User: What surface does this minibinder cover? Its target is a cupin domain-containing protein from Actinomycetes, possibly just one domain of it.

Target: MQSLVSMSFAEPTEIREFPHGRLELFDLHGSAVGRFVLEPGWHWSRDVAPLAGTETCQQRHVAYLVSGNLHVSMNDGAYGVVKSGEVIHIEPGHDAWTVGEETVTVLDFADVATYAVDSAALRAAR

Starting binder: NQQQSGGSRTDPNGKYRVFNQGDTAADRRGRRIMRRGVRIDRRIDRVAAVLKRRAKRAEASGDKALAARLRARIKRLNKLADRIAERYVELAEQ

Computed backbone of the complex, before any changes:
């Protein structure tokens, strides 16, 4: 068992594709980093909800927006656009979509592996 | 001035954004408007989900014509949902 590991973002452990984007997973010895690459037209409730099995995202996120602009709408009515360079905290119960024509890249350090790995459909993907 | 995050002061200088989550009349109105928009979007998504399941069954049975018609309806619903979402954001920002 290695006690120190590193990875290049060029070589994800796993890639899960969905319409208008993908999730790249980096399994760092039980510590998972996710990189979302979301193209214009991406919308969580249309593109990801089928994989998650919920109407809105129920995952907590703690993330850094590398590029682009991302609209987030909370079920309780809070909303706004997160811009590149911001570190964000998103509670469960939300929807999201890309704003404008720029690709949105998000690095997510919350327990995203539970979300992406625990789905039977996502575990079958390579 | 908005400093609310969990009931106690969480940032002495108020440096992080709390969006429309304050106690002003504008913030309360914006949250109410966006909650309404979320409910409408959910209804559209539920209809689209029913159509998606029907389209999958049609493809599995080899009925490509029905599957194509259902996917075209889904596309139209998604465009409607986009227009509605944009409108509700505009209203909440007023």
């Amino acid at each position: 068992m290695q006690s120190l590991v590193s990875m290049s973002f060029a070589e994800p452990t796993e890639i899960r594709e969905f319409p208008h984007g993908r999730l790249e997973l980096f399994d760092l010895h039980g510590s998972a980093v996710g990189r979302f690459v979301l193209e214009p037209g991406w919308h969580w409730s249309r593109d990801v909800a089928p994989l998650a099995g919920t109407e809105t995202c129920q995952q907590r996120h703690v993330a850094y927006l590398v590029s682009g602009n991302l609209h987030v709408s909370m079920n309780d009515g809070a909303y706004g656009v997160v811009k590149s360079g911001e570190v964000i905290h998103i509670e469960p119960g939300h929807d999201a979509w890309t704003v404008g024509e720029e690709t949105v890249t998000v690095l997510d350090f919350a327990d995203v592996a539970t979300y992406a790995v625990d789905s039977a459909a996502l575990r079958a993907a390579r | 001035n908005q400093q609310q995050s969990g009931g106690s002061r969480t940032d002495p200088n108020g440096k992080y954004r709390v969006f429309n989550q304050g106690d002003t009349a504008a913030d309360r109105r914006g949250r109410r408007i966006m909650r309404r928009g979320v409910r409408i979007d959910r209804r559209i998504d539920r209809v689209a989900a029913v159509l998606k399941r029907r389209a999958k069954r049609a493809e599995a049975s080899g009925d490509k014509a029905l599957a194509a018609r259902l996917r075209a309806r889904i596309k139209r619903l998604n465009k409607l949902a986009d227009r509605i979402a944009e409108r509700y954001v505009e209203l909440a920002e007023q």

Advisor: It covers a patch of strands, with neighbouring loops and a short helical stretch. The binder meets this surface with two helices, a strand and the loop after that strand. All structures and binding effects here are computed, and none is measured.

User: What does Asn20Glu do in that binder loop?

Advisor: The mutant is far less likely to bind, by the model. Asn20 hydrogen-bonds to the backbone of target Gly77 and Tyr79 and rests against Tyr79. With glutamate, no reliable bound arrangement emerges. The longer, charged side chain cannot donate a hydrogen bond, which may explain the loss.

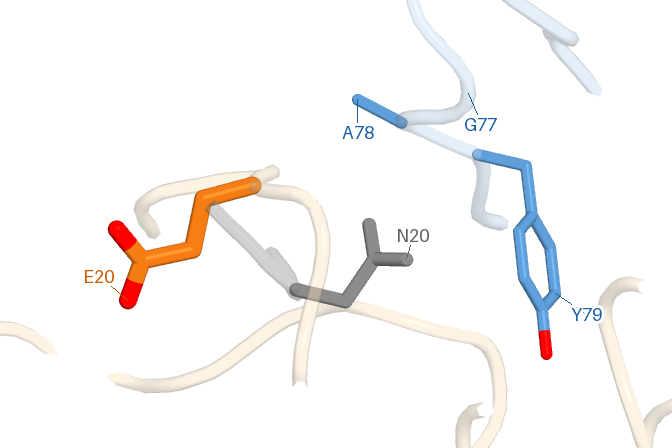
Asn20Glu beside target Gly77, Ala78 and Tyr79, with old side chains gray, new ones orange and target residues blue in all close-ups. In every panel, a dashed line is a polar contact in that particular model; a bond that most other predictions lack is treated as absent in the text.

User: What about Phe19Trp, Arg31Lys and Glu93Asp together?

Advisor: The predicted effect is strongly negative. Binder Phe19, on the strand, lies against target Tyr79 and Gly80, while Arg31 in the first helix meets Gly77 and Glu93 in the second meets Tyr79. Each substitution keeps the chemical class but alters shape or reach. The model cannot place this mutant with confidence, and no single substitution can be blamed.

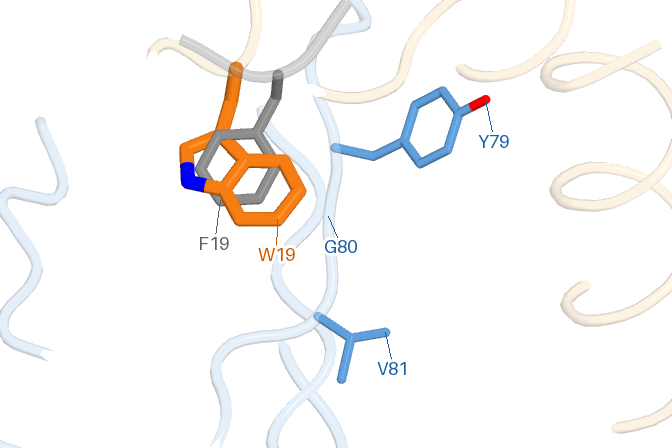
Phe19Trp with target Tyr79, Gly80 and Val81.

User: And Asp82Arg with Ala85Val, in the binder's second helix?

Advisor: This mutant ranks lower, and its placement is uncertain. Asp82 forms a salt bridge with target Arg46, and Ala85 sits against target Trp97. Reversing the charge could repel that arginine, while a branched valine could crowd the tryptophan.

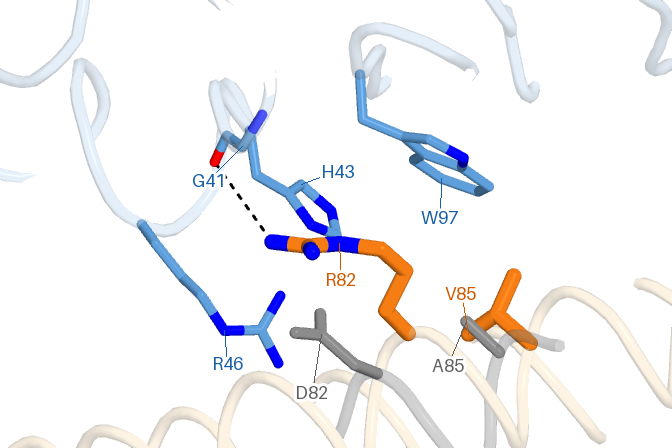
Asp82Arg and Ala85Val with target Gly41, His43, Arg46 and Trp97.

User: How do Gln21Val, Arg42Gln and Ala92Gly fare?

Advisor: They make a much poorer predicted binder, with no dependable docking. The original binder residues touch target Ala78, Glu55 and Tyr79, respectively. Glutamine removes a positive charge beside Glu55, and glycine removes a methyl group while probably loosening the second helix, but their effects cannot be separated.

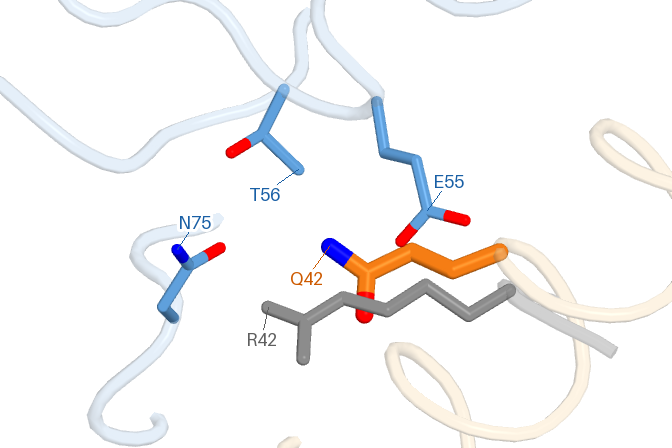
Arg42Gln, laid onto the earlier design's pose, with target Glu55, Thr56 and Asn75.

User: What happens with Arg31Phe, Asp41Tyr and Asp45Tyr in the binder's first helix?

Advisor: The mutant scores below the starting design. Phe31 extends the contact with target Gly77 to Asp76 and Ala78. Tyr41 replaces a like-charge pairing with a hydrogen bond to target Asp95, and also touches His43 and Trp97. Tyr45 trades a hydrogen bond to target Ser45 for one to His43, lying against both and Arg46.

However, binder Asn20 loses both backbone hydrogen bonds, and Gln21 leaves target Ala78. Those losses may outweigh the added packing.

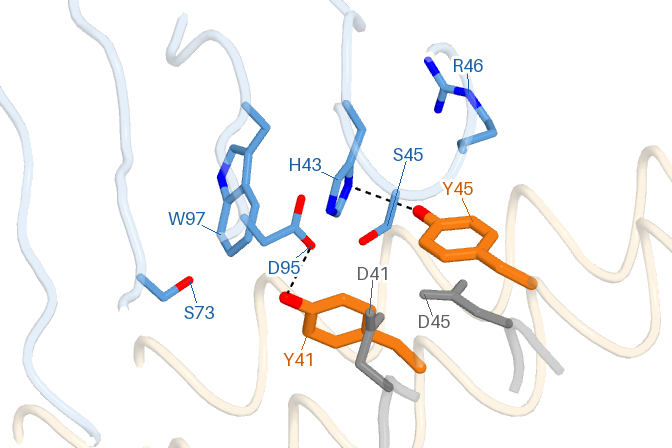
Asp41Tyr and Asp45Tyr with target His43, Ser45, Arg46, Ser73, Asp95 and Trp97.

User: What does Asn20Asp do?

Advisor: It ranks far lower, and the model finds no convincing complex. Aspartate nearly matches asparagine in size, so length alone cannot explain both results at this position. Both acids add negative charge and lack the amide's hydrogen-bond donor, suggesting that the target backbone around Gly77 and Tyr79 prefers a neutral amide.

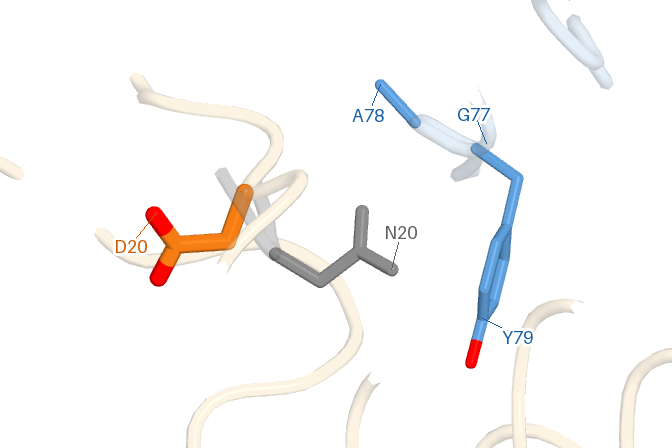
Asn20Asp with target Gly77, Ala78 and Tyr79.

User: How about Phe19Val, Val38Ala and Arg46Glu in the binder?

Advisor: Binding becomes much less likely, by the model, and the pose is unresolved. Valine removes the ring lying on target Tyr79 and Gly80. Binder Val38 only grazes target Met74 and Asn75, but binder Arg46 forms a salt bridge with Glu55, which glutamate would be expected to repel. Any of the three could contribute.

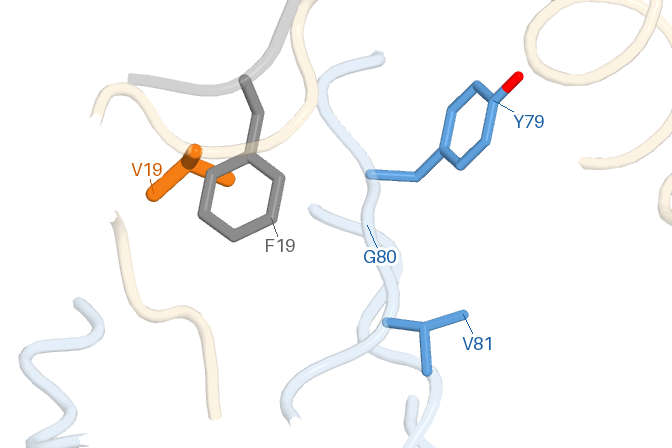
Phe19Val with target Tyr79, Gly80 and Val81.

User: And Val38Ala paired with Glu93Val?

Advisor: The predicted effect is large and negative, with no trustworthy placement. Alanine shrinks a binder side chain that only brushes the target. Valine replaces the flexible Glu93 against target Tyr79 with a short, branched group less suited to a helix. Neither appears alone, so the cause stays open.

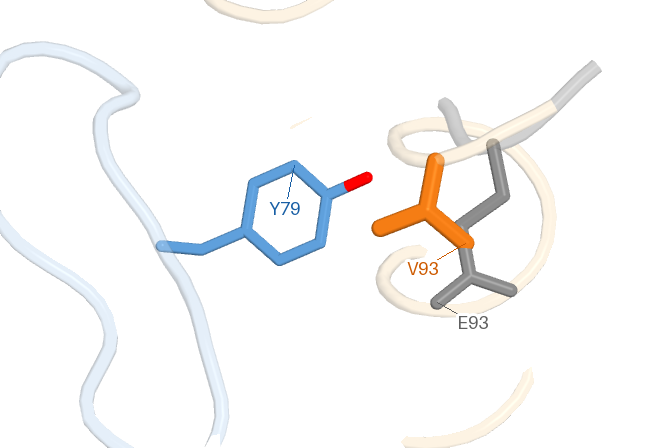
Glu93Val, laid onto the earlier design's pose, with target Tyr79.

User: What comes of Arg35Ala with Arg87Leu?

Advisor: The pair gives a poorer predicted binder whose position is unclear. Arg35, in the binder's first helix, rests on target Asp76 and hydrogen-bonds to its backbone, a bond alanine's side chain cannot make. Arg87, in the second helix, has no lasting target contact, though that does not show that replacing it is harmless.

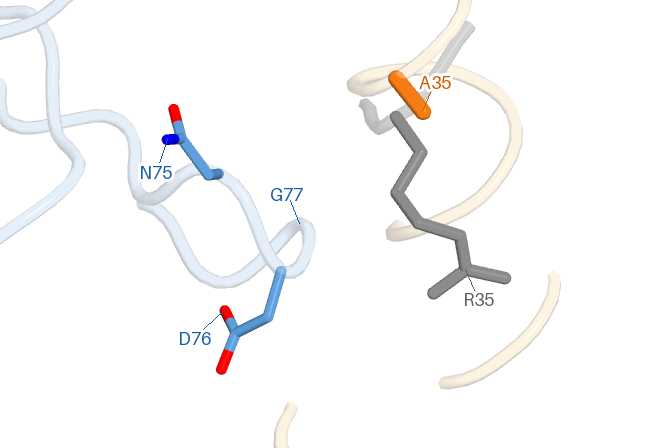
Arg35Ala with target Asn75, Asp76 and Gly77.

User: What about Ala49Arg with Tyr88Phe?

Advisor: This mutant ranks higher and becomes the best design so far, carrying both substitutions forward. Neither original residue holds a steady target contact. Arg49, in the binder's first helix, now just reaches target Ser45, while Phe88 in the second still makes no steady contact. So light a touch does little to explain the gain.

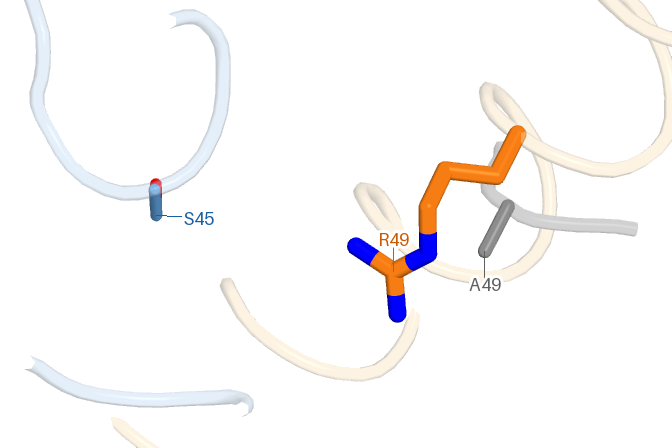
Ala49Arg with target Ser45.

User: On that design, what do Phe19Leu, Gln21Arg and Ala81Pro do?

Advisor: They score far below it, leaving no credible bound pose. Leucine removes the flat ring against target Tyr79 and Gly80, and arginine brings charge to the contact with Ala78. Binder Ala81 hardly meets target Arg46, but proline could disrupt the second helix, so the loss need not come from position 19.

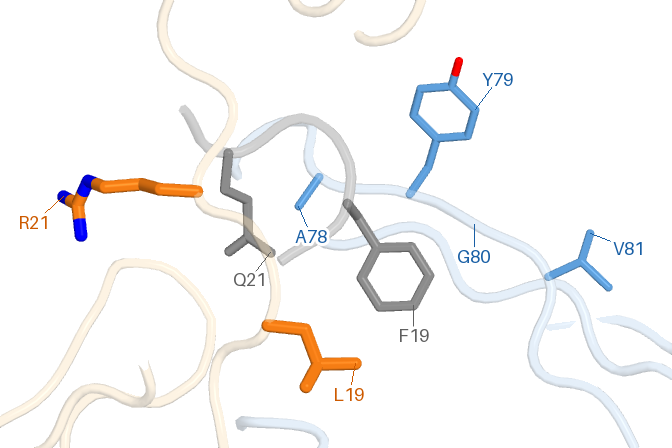
Phe19Leu and Gln21Arg, laid onto the earlier design's pose, with target Ala78, Tyr79, Gly80 and Val81.

User: And Asn78Gln, Ala81Gln and Val89Ile?

Advisor: The mutant ranks much lower, and the model cannot settle on a complex. In the binder's second helix, Asn78 leans on target Arg46, Ala81 skims that same residue, and Val89 lightly touches His71 and Tyr79. All three side chains grow, so crowding is plausible.

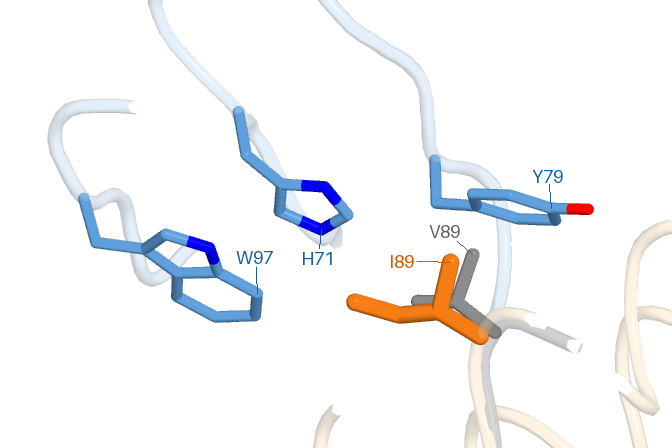
Val89Ile, laid onto the earlier design's pose, with target His71, Tyr79 and Trp97.

User: What does Val89Phe do on its own?

Advisor: It yields a far poorer predicted binder, with no reliable placement. Valine's light contact with target His71 and Tyr79 need not mean there is room for a ring. Limited space would fit both this result and the mutant containing isoleucine.

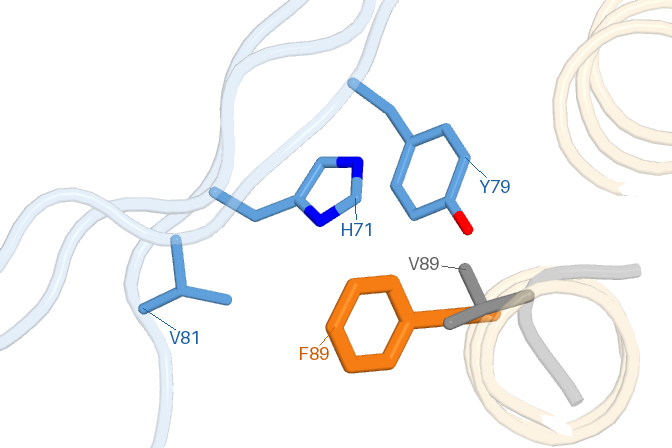
Val89Phe with target His71, Tyr79 and Val81.

User: How does Asp45Phe fare?

Advisor: The predicted effect is positive, and this becomes the best design so far. Binder Asp45 hydrogen-bonds to target Ser45, whereas phenylalanine lies against His43, Ser45 and Arg46. The pose shifts, and binder Arg49 now bonds to the backbone of Ser45 and rests on target Pro50. Binder Asp41 also escapes its like-charge pairing with Asp95, although binder Arg46 loses its salt bridge to Glu55 and Met34 leaves Gly77.

Broader packing and the engagement of Arg49 probably outweigh the losses. Tyrosine reaches the same three residues in the earlier, lower-ranked mutant, but there it has two accompanying substitutions and no Arg49.

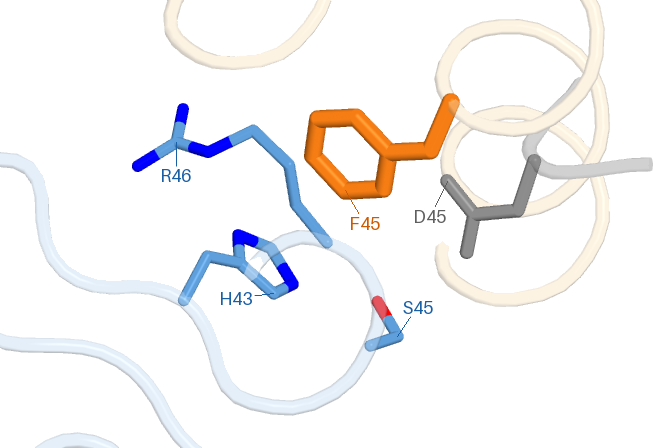
Asp45Phe with target His43, Ser45 and Arg46.

User: What about adding Asp27Glu and Arg54Met?

Advisor: The mutant ranks about the same, so neither is kept. Both positions in the binder's first helix lack steady target contact before and after. Elsewhere, binder Met34 gains contact with target Trp97 and Asn20 loses its bond to Gly77, with no clear net effect.

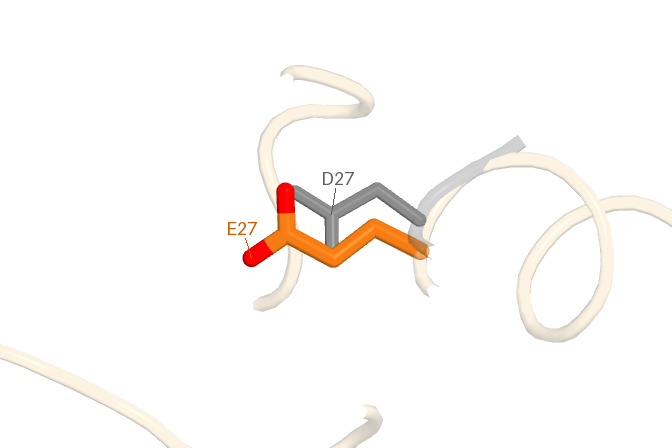
Asp27Glu, with no target residue near enough to draw.

User: And Arg87Leu alone?

Advisor: It is less likely to bind, by the model. Neither side chain steadily touches the target, so the effect is presumably indirect. Binder Asn20 loses its bond to Gly77 and Glu93 leaves Tyr79, while Met34 gains His71 and Ser73 and binder Arg46 regains its salt bridge. Arg87Leu may therefore also contribute to the earlier loss with Arg35Ala.

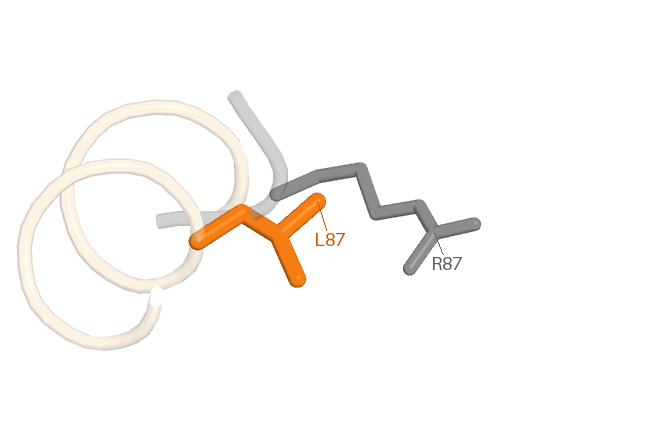
Arg87Leu, with no target residue within drawing range.

User: What do Gln2Asn, Gly7Ser and Asp41Val do?

Advisor: They score above the best design so far, and all three are kept. Binder position 2 makes no steady contact either way, and Val41, like the aspartate, only brushes target His43. In a binder loop, Gly7 scarcely reaches target Tyr79, whereas Ser7 packs against it and hydrogen-bonds to its backbone. The backbone of binder Glu93 also gains a bond to Tyr79. Serine's hydroxyl offers a plausible explanation, though its contribution is not isolated.

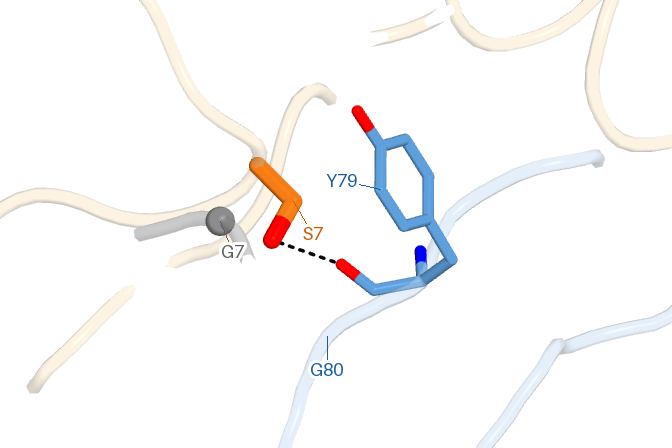
Gly7Ser with target Tyr79 and Gly80.

User: What happens with Met34Leu?

Advisor: The predicted effect is negative, so methionine stays. Both side chains touch target Tyr79 from the binder's first helix. With leucine, however, binder Arg42 loses contact with Glu55, and Glu93 loses its backbone bond to Tyr79. The branched side chain may seat the helices less well than flexible methionine.

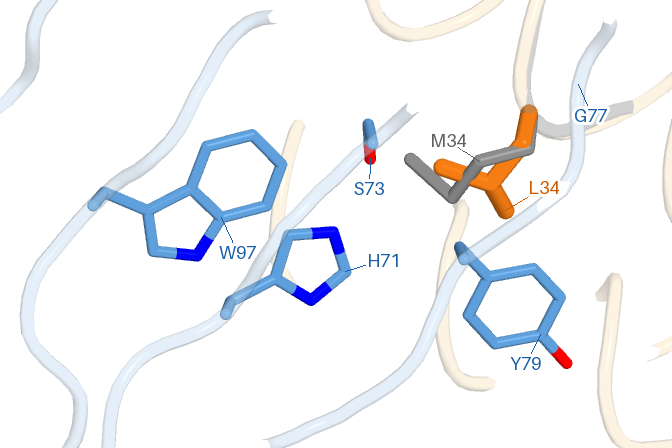
Met34Leu with target His71, Ser73, Gly77, Tyr79 and Trp97.

User: Which design is best overall, and what does this target want?

Advisor: The best carries Gln2Asn, Gly7Ser, Asp41Val, Asp45Phe, Ala49Arg and Tyr88Phe. It ranks far above the start, with a confidently predicted interface.

Final binder: NNQQSGSSRTDPNGKYRVFNQGDTAADRRGRRIMRRGVRIVRRIFRVARVLKRRAKRAEASGDKALAARLRARIKRLNKLADRIAERFVELAEQ

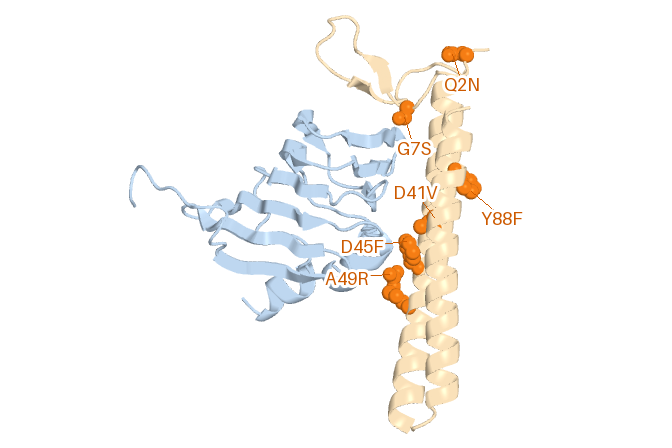
The final complex, with the target pale blue, the binder pale orange and side chains that differ from the start as orange spheres.

The predictions favor surrounding target Tyr79 with binder Ser7, Phe19, Asn20, Met34, Ala92 and Glu93. The clearest preferences there are a neutral amide at position 20 and methionine over leucine at 34. Keeping a small hydroxyl at 7 and a phenyl ring at 19 also looks sensible, though that evidence comes from combined substitutions.

At the target's helical stretch, they favor phenylalanine at binder position 45, with Arg49 reaching Ser45 and Pro50. The final model also pairs binder Arg17 with target Glu86, Arg42 with Glu55 and Arg35 with the backbone of Asp76, while small nonpolar Val38 and Ala85 meet Trp97.

They disfavor acids at binder position 20, a bulky ring at 89 and leucine at 87, and they suggest avoiding extra packing that comes at the expense of hydrogen bonds to the backbone of target Tyr79.